The starting design was an antibody Fv set against the helices of the PABC domain of the cytoplasmic and nuclear polyadenylate-binding protein from Schizosaccharomyces pombe. All structures and binding effects described here were computed, and none was measured.

Target: PERFTAADLAAVPEESRKQVLGELLYPKVFVREEKLSGKITGMLLEMPNSELLELLEDDSALNERVNEAIGVLQEFVD

Starting design: VH: QVQLVQSGAEVKKPGASVKVSCKASGYSLLFSIIHWVRQAPGQGLEWMGYIYPALDYTKYNEKFRGKATMTSDTSASTAYMELSSLRSDDTAVYYCARQELFTEGMDYWGQGTTVTVSS VL: DIVMTQSPSTLSASVGDRVTITCKASQDIIFMLAWYQQKPGKAPKLLISDASTLQSGVPSRFSGSGSGTEFTLTISSLQPDDFATYFCQQAYDGQTTFGQGTKLEIK

In silico complex, binder last:
């Protein structure tokens, strides 16, 4: 699969960069947590873009961030 | 500008099938979740299912499993819903709607396709 | 399935009134609830997502609140354009459901 790099992101207009990163992250979150996947992805997008680029290439790091986001959301239930 | 344009109204006889199209413009259908929602005359909104082309994934309301088939053609930017073995109680307006990924609300809707099933 | 129950089914009110529509979920959906407005012959329009987030272009007289199982849509000062049918929708699981609708009529 083709990598999405910092150079690829730099070619995206700045106002669209979070949307593009979100579109790439969303399916990776979706396969992990179908419900709440949009909310989880939105929470992840608060991170700096450089970290998001790393998450796209590191499933273990992504899963750890998804677990943290789930934990935050579960606090609203309790 | 995001827009969903649906195919025109259909009049069908019981036992026939119909395929409704939903053409997307102004955004990438590949990375979009498209819902199908029906509304019988004078009734509320009933969710039928969705398709997510990026994962080649569909999810159906169990009531419509075996009745509805949802597909997409991303090269044509079009989602489809086919209804089989039509009955008179399938008479309704059928909507496609885009799910906003991060809030999960349905932020853009097609204009609706009226399907009338009568003998 | 998560059942969404709206109340009232029909609401009669006058221009300028404050109106409240309630939506109850059969289970905890956190804040994953949307509100829609629908006028006759038109597609629904998203007003509010995540229980309280007002969509762009929606007048500020609309507000949403609630979490868990009980949610409200409030119109602080009813305008003529607001007479319509309103639906809630849970966005909590992938098998989403709508409430039965609340028809807001002019008195």
């Amino acid at each position: 699969p083709e990598r999405f790099t910092a150079a690829d992101l730099a070619a995206v207009p700045e106002e669209s960069r979070k949307q593009v990163l979100g579109e790439l992250l969303y399916p990776k979150v979706f396969v992990r947590e179908e419900k709440l996947s949009g909310k989880i992805t939105g929470m992840l997008l608060e991170m700096p873009n450089s970290e998001l680029l790393e998450l796209l290439e590191d499933d273990s790091a992504l899963n750890e961030r998804v677990n943290e986001a789930i934990g935050v959301l579960q606090e609203f239930v309790d | 500008q995001v827009q969903l344009v649906q195919s025109g109204a259909e009049v069908k006889k019981p036992g026939a099938s119909v395929k409704v199209s939903c053409k997307a413009s102004g955004y990438s259908l590949l990375f979009s979740i498209i819902h199908w929602v029906r509304q019988a005359p004078g009734q509320g909104l009933e969710w039928m299912g969705y398709i997510y082309p990026a994962l080649d994934y569909t999810k159906y309301n169990e009531k419509f499993r075996g009745k509805a088939t949802m597909t997409s053609d991303t090269s044509a930017s079009t989602a489809y819903m086919e209804l089989s073995s039509l009955r008179s109680d399938d008479t309704a307006v059928y909507y496609c709607a885009r799910q906003e990924l991060f809030t999960e609300g349905m932020d853009y809707w097609g204009q609706g396709t009226t399907v009338t099933v009568s003998s | 399935d998560i059942v969404m129950t709206q109340s009232p089914s029909t609401l009669s009110a006058s221009v300028g009134d404050r109106v409240t529509i309630t939506c109850k979920a059969s289970q905890d959906i956190i804040f994953m609830l949307a509100w829609y407005q629908q006028k006759p012959g038109k597609a629904p329009k998203l007003l509010i997502s995540d229980a309280s987030t007002l969509q762009s272009g929606v007048p500020s007289r609309f507000s949403g609140s609630g979490s868990g199982t009980e949610f409200t849509l409030t119109i602080s000062s009813l305008q003529p354009d607001d007479f319509a049918t309103y639906f809630c929708q849970q966005a909590y699981d992938g098998q989403t459901t709508f409430g039965q609708g609340t028809k807001l009529e002019i008195k």

Binder residues carry H: or L: for the heavy or light chain, numbered sequentially along each; target residues have no prefix. CDR-H2 covered Tyr26, Pro27, Phe30 and Val31 and reached Glu34 in the adjoining loop. CDR-H3 lay across the helices bearing Gly22 and Thr41. The light chain met Lys35, Leu36, Lys39 and the helix around Phe76, with L:Asp50 forming a salt bridge to Lys39. Each variant was made from the best design so far and ranked against it.

## Variant 1: H:Leu55

H:Leu55, which rested on Pro27, Phe30 and Val31, became Phe. The short verdict on its predicted binding was far worse. The complex could not be modelled with confidence, so crowding by the larger ring was only a guess. Leucine stayed.

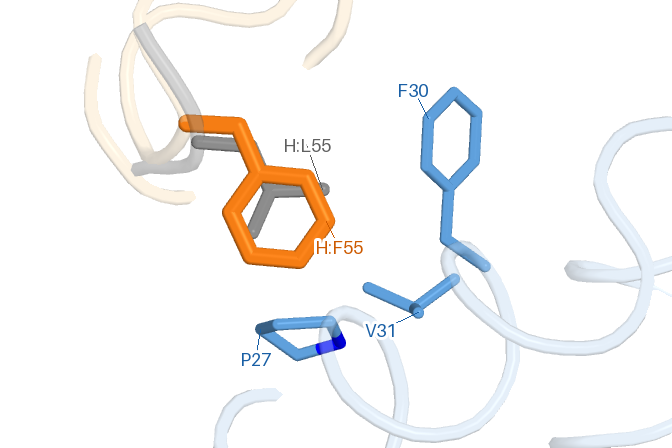
H:Leu55 to Phe beside Pro27, Phe30 and Val31, with the old side chain gray, the new one orange and target residues blue. The close-ups each come from a single predicted structure, whose polar contacts are dashed; a bond that most other predictions lack is treated as absent in the text.

## Variant 2: H:Tyr50 and H:Phe102

H:Tyr50 to His came with H:Phe102 to Met. The tyrosine had touched Phe30 and hydrogen-bonded to Glu34, while the phenylalanine had covered Gly22, Thr41 and Leu45. The pair was classed as slightly affinity-enhancing in the prediction, and both were carried forward.

H:His50 made no steady contact, H:Met102 kept Gly22 and Thr41, and H:Ile33 left Tyr26. A new hydrogen bond from H:Glu100 to Gln19 may have offset these losses, but neither replacement could be credited alone.

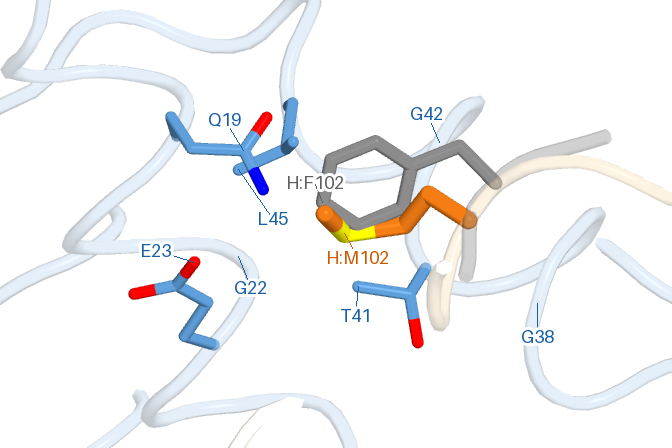
H:Phe102 to Met among Gln19, Gly22, Thr41 and Leu45.

## Variant 3: H:Phe31

H:Phe31, lying against Glu23, became Lys. With lysine present, the binder's hold was expected to stay about the same. It kept the contact and added a salt bridge to Glu23, whose benefit was perhaps cancelled by the cost of pulling water off both charges. It was not kept.

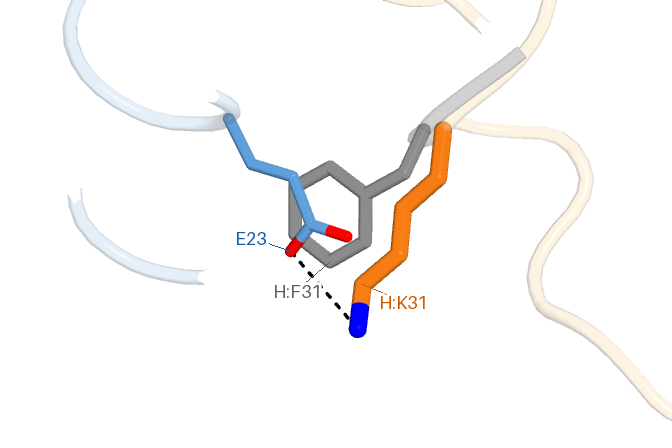
H:Phe31 to Lys next to Glu23.

## Variant 4: H:Met102 and L:Ile30

H:Met102 to Lys changed a contact with Gly22 and Thr41, and L:Ile30 to Met one with Val77. The pair was instructive because it impaired predicted binding, and it was dropped.

L:Met30 reached Leu73 as well as Val77. H:Lys102 made a backbone hydrogen bond to Lys39 but gave up methionine's packing, and the H:Glu100 bond to Gln19 disappeared. A charge may have suited this patch poorly, despite added packing elsewhere.

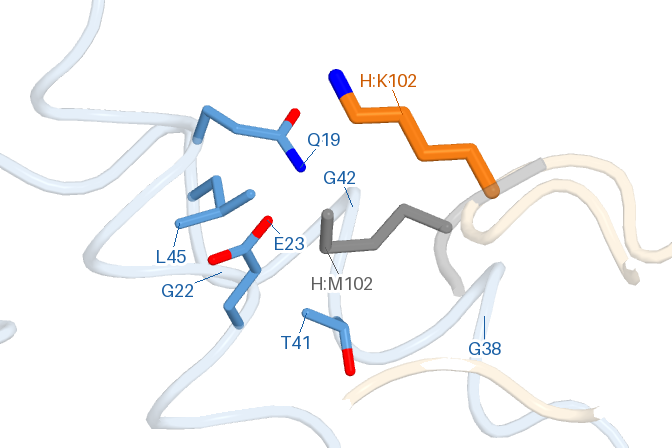
H:Met102 to Lys near Gly22, Thr41 and Leu45.

## Variant 5: H:Leu55 and L:Ile30

H:Leu55, then on Pro27 and Phe30, became Arg, and L:Ile30, on Val77, became Lys. In this binder, the two reduced predicted binding and were set aside.

Both kept their partners, and the arginine hydrogen-bonded to the Pro27 backbone. However, H:Lys59 lost its salt bridge to Glu34, and L:Tyr92 left Leu36. Placing charges against nonpolar surfaces was a plausible cost.

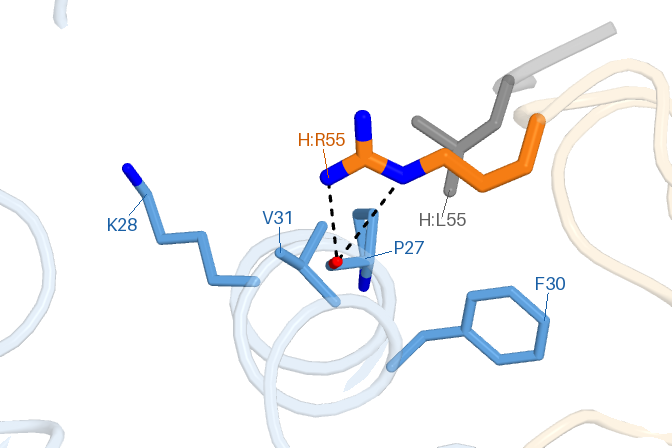
H:Leu55 to Arg beside Pro27, Lys28, Phe30 and Val31.

## Variant 6: H:Tyr57 and L:Phe31

H:Tyr57 to Leu was paired with L:Phe31 to Tyr. The former had lain against Phe30 and Glu34, hydrogen-bonding to the glutamate, and the latter against Lys39. In a word, the prediction was worse, and neither was kept.

L:Tyr31 added Phe76, but H:Leu57 retained only Phe30. The salt bridge to Glu34 and the bond to Gln19 also went, so lost polar contacts probably contributed.

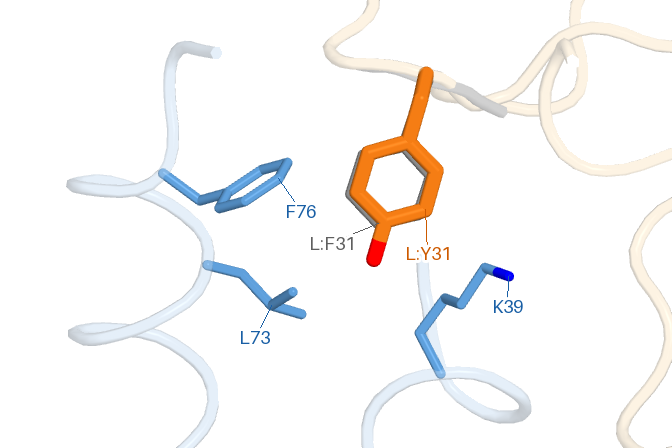
L:Phe31 to Tyr with Lys39, Leu73 and Phe76.

## Variant 7: H:Met102 and L:Met32

H:Met102, on Gly22 and Thr41, became His, while L:Met32, on Leu36 and Lys39, became Asp. This variant was computed to be affinity-lowering and went no further.

Both held their old contacts, and the histidine added Leu45 and a hydrogen bond to Gln19. A carboxylate against Leu36 may have outweighed those gains, as might the loss of packing on Pro27 and Lys35 elsewhere.

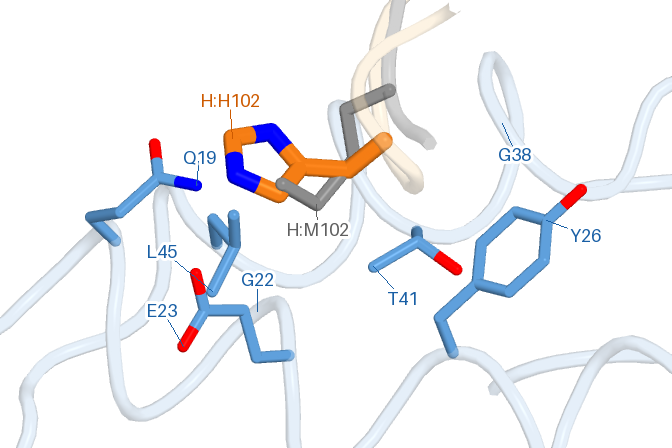
H:Met102 to His among Gln19, Gly22, Thr41 and Leu45.

## Variant 8: H:Phe31 and L:Met32

H:Phe31 to Leu altered the contact with Glu23, and L:Met32 to Val those with Leu36 and Lys39. With both present, the binder's hold was predicted to tighten, and this became the best design so far.

H:Leu31 stayed on Glu23 and L:Val32 on Leu36. Nearby, H:Glu104 settled against Lys39 and L:Tyr92 hydrogen-bonded to Lys35. The smaller side chains may have let their neighbours sit closer, though their separate shares were unknown.

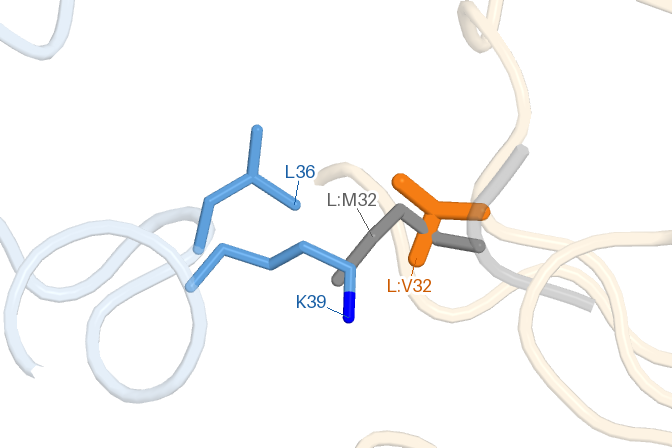
L:Met32 to Val beside Leu36 and Lys39.

## Variant 9: H:Leu31 and H:Lys59

H:Leu31, touching Glu23, and H:Lys59, salt-bridged to Glu34, both became His. The pair deserved a look because it weakened modelled binding, and neither was retained.

H:His31 still met Glu23, while H:His59 and H:His50 hydrogen-bonded to Glu34. These bonds may not have repaid the lost charge pair, and L:Ile30 also slipped off Val77.

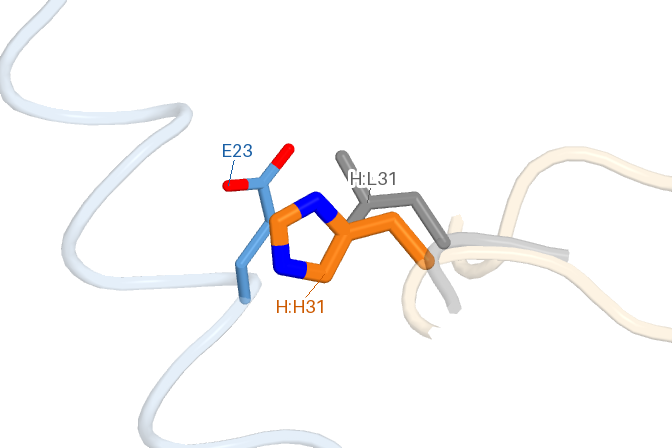
H:Leu31 to His next to Glu23.

## Variant 10: H:Leu101

H:Leu101, which leaned on Tyr26, became Trp. In this binder, the replacement sharply reduced predicted binding, so leucine remained.

The indole spread over Gly22, Glu23, Tyr26, Thr41 and Leu45, while H:Met102 lost Gly22 and Thr41 and L:Val32 lost Leu36. Tryptophan apparently took its neighbour's place, touching more of the target itself while disturbing the overall fit.

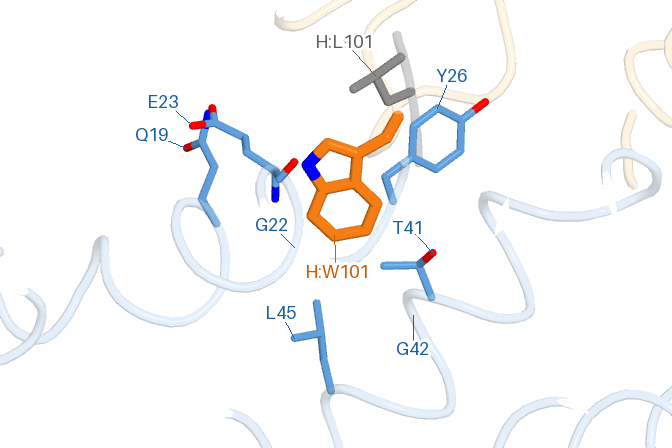
H:Leu101 to Trp among Gly22, Glu23, Tyr26, Thr41 and Leu45.

## Variant 11: L:Gly94

L:Gly94, which only grazed Glu34, became Leu. One word summed up the prediction: better. The replacement was carried forward.

Leucine lay against Glu34 and Lys35, although the H:Lys59 salt bridge was lost. It probably filled vacant space along the nonpolar stems of these charged residues.

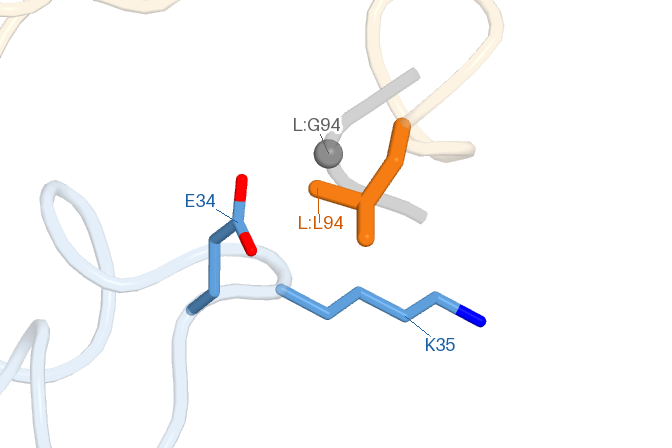
L:Gly94 to Leu beside Glu34 and Lys35.

## Variant 12: H:Tyr52

H:Tyr52, set against Tyr26 and Phe30, became Met. The prediction marked this as strongly affinity-lowering, and tyrosine stayed.

Methionine kept only Phe30, and the hydrogen bonds from H:Tyr57 to Glu34 and H:Glu100 to Gln19 vanished. The rigid ring seemed to brace the interface across both target aromatics in a way a flexible chain could not.

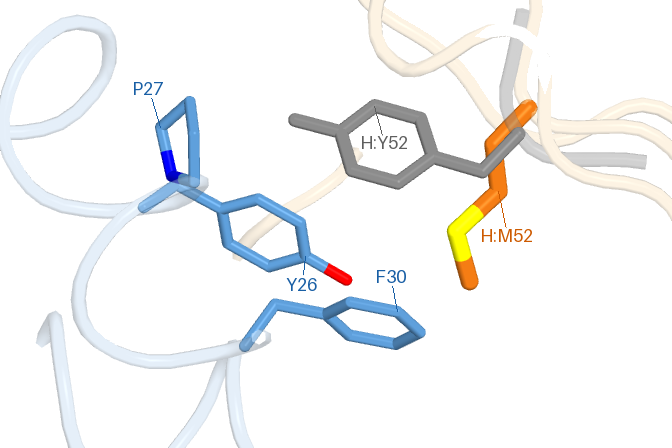
H:Tyr52 to Met with Tyr26, Pro27 and Phe30.

## Variant 13: H:Leu101

H:Leu101, still on Tyr26, became Ile. With isoleucine there, the grip was expected to hold roughly steady, and it was not adopted.

The Tyr26 contact survived, H:Met102 gained Glu23, and the bond to Gln19 was lost. Set beside tryptophan, this suggested that size mattered more here than branching.

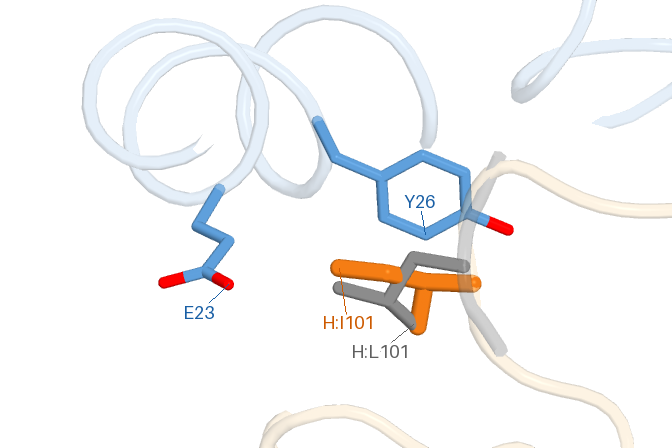
H:Leu101 to Ile near Glu23 and Tyr26.

## Variant 14: H:Tyr52 and L:Leu94

H:Tyr52, on Tyr26 and Phe30, became Gly, and L:Leu94, on Glu34 and Lys35, became Arg. The pair was notable for severely impairing predicted binding, and it was discarded.

No reliable arrangement emerged from which to read contacts. Given the methionine result, losing the tyrosine ring was a likely cause, but arginine's part remained unknown.

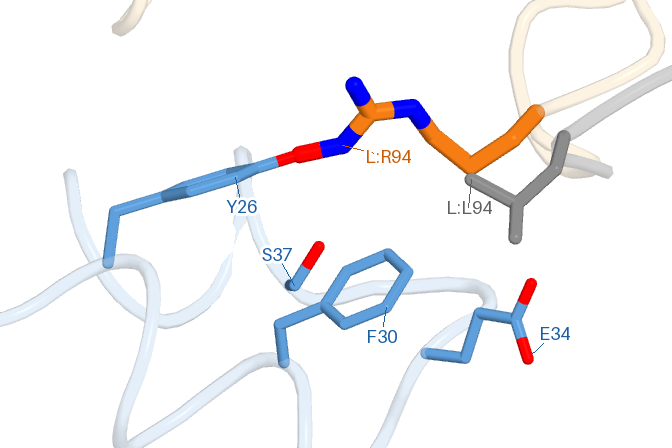
L:Leu94 to Arg near Tyr26, Phe30, Glu34 and Ser37, with the old binder laid onto the new pose.

## Variant 15: H:Glu104 and L:Thr96

H:Glu104 to Ser came with L:Thr96 to Ala. The glutamate had rested on Lys39 and hydrogen-bonded to its backbone, whereas the threonine had no consistent target contact. Here the pair greatly reduced computed binding and was not kept.

Serine only brushed Lys39, alanine remained out of steady contact, and the Gln19 bond went. Losing the Lys39 anchor probably mattered, though the threonine may have supported the binder's own loops.

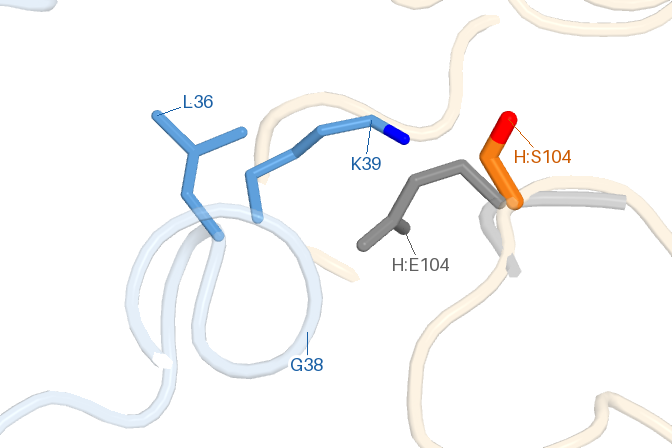
H:Glu104 to Ser beside Leu36, Gly38 and Lys39.

## Variant 16: L:Ile30

L:Ile30, now against Phe76 and Val77, became Val. In brief, the prediction was slightly worse, so isoleucine stayed.

Valine kept Phe76, but both it and L:Asp28 lost Val77, consistent with a side chain one carbon too short to span the patch.

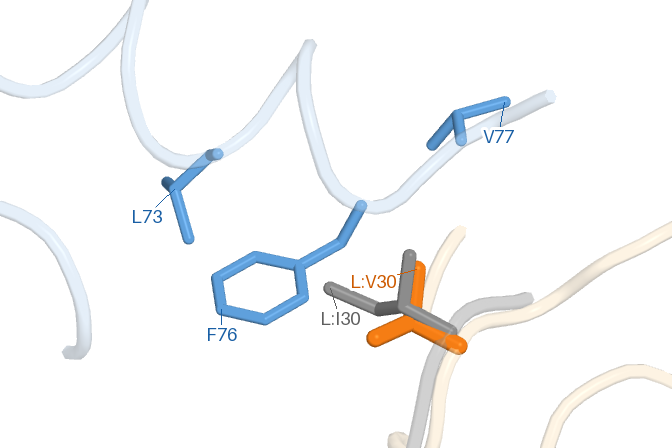
L:Ile30 to Val near Leu73, Phe76 and Val77.

## Variant 17: L:Phe31 and L:Val32

L:Phe31, on Lys39, became Tyr, and L:Val32, by now touching both Leu36 and Lys39, became Leu. The variant was modelled as affinity-lowering and was left behind.

Tyrosine scarcely reached Lys39, and leucine held only Leu36. Looser packing around the lysine was the likely cost, though it could not be assigned to either replacement.

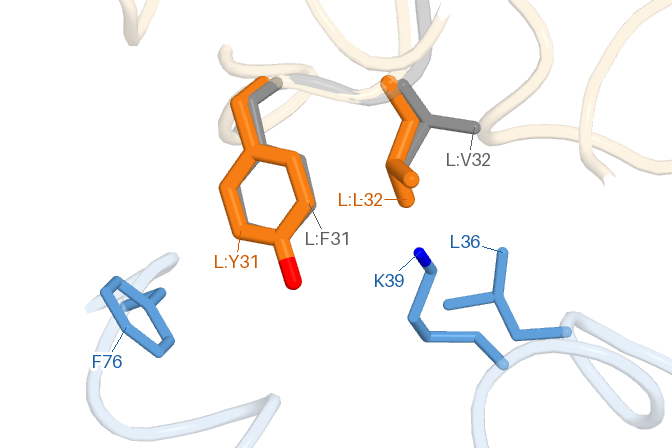
L:Val32 to Leu and L:Phe31 to Tyr with Leu36, Lys39 and Phe76.

## Variant 18: H:Glu104 and L:Val32

H:Glu104 to Ser was combined with L:Val32 to Leu. Both old residues had touched Lys39, with the glutamate also bonding to its backbone and the valine meeting Leu36. With both replacements present, the hold was predicted to loosen, and neither was kept.

Serine had no steady partner and leucine met only Leu36, again pointing to lost contact with Lys39. The drop was milder than in variant 15, hinting that the serine alone had not explained that result.

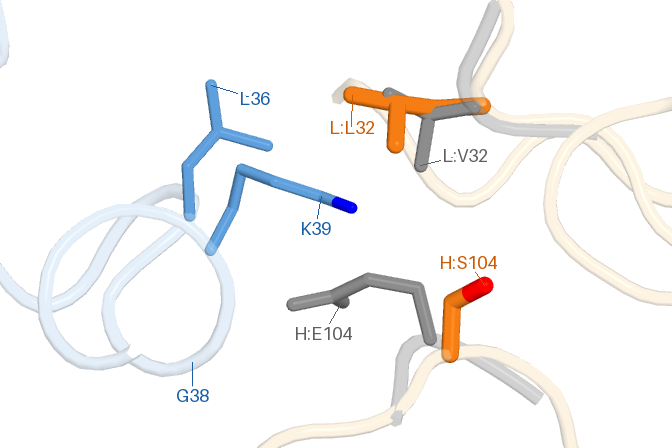
L:Val32 to Leu and H:Glu104 to Ser beside Leu36, Gly38 and Lys39.

## The best design and the target's preferences

Variant 11 was the best overall, carrying H:Phe31 to Leu, H:Tyr50 to His, H:Phe102 to Met, L:Met32 to Val and L:Gly94 to Leu. Its predicted binding ranked far above the start, with moderate confidence in the modelled interface.

Final design: VH: QVQLVQSGAEVKKPGASVKVSCKASGYSLLLSIIHWVRQAPGQGLEWMGHIYPALDYTKYNEKFRGKATMTSDTSASTAYMELSSLRSDDTAVYYCARQELMTEGMDYWGQGTTVTVSS VL: DIVMTQSPSTLSASVGDRVTITCKASQDIIFVLAWYQQKPGKAPKLLISDASTLQSGVPSRFSGSGSGTEFTLTISSLQPDDFATYFCQQAYDLQTTFGQGTKLEIK

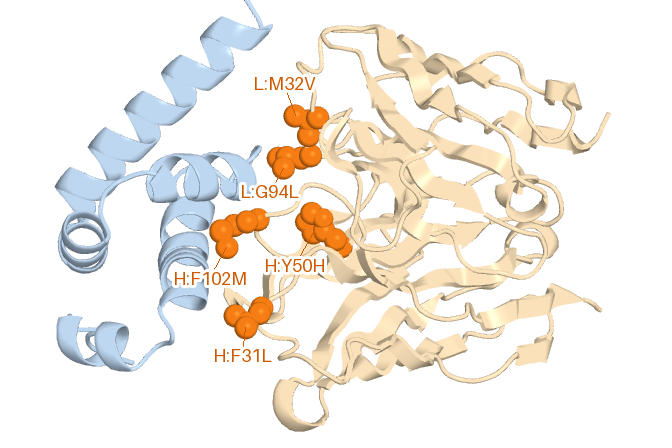
The whole final complex, with the target pale blue, the binder pale orange and side chains that differ from the start as orange spheres.

Over Tyr26 and Phe30, the predictions favored an aromatic ring at H:52, leucine at H:55 and a leucine-sized chain at H:101. They also favored leucine at L:94 against Glu34 and Lys35 and, slightly, isoleucine over valine at L:30 against Phe76 and Val77.

Paired replacements gave less certain support to tyrosine at H:57 bonding to Glu34, methionine at H:102 over Gly22 and Thr41, and leucine at H:31 beside Glu23. They also pointed to keeping Lys39 enclosed by H:Glu104, L:Phe31 and a compact L:Val32, alongside the untested L:Asp50 salt bridge.

The predictions disfavored bulky rings at H:55 and H:101, removal of the H:52 ring and, more tentatively, charges on nonpolar patches or a short side chain at H:104. An added contact or salt bridge was no guarantee of a gain; the favored side chains generally fitted their own patch while leaving their neighbours room.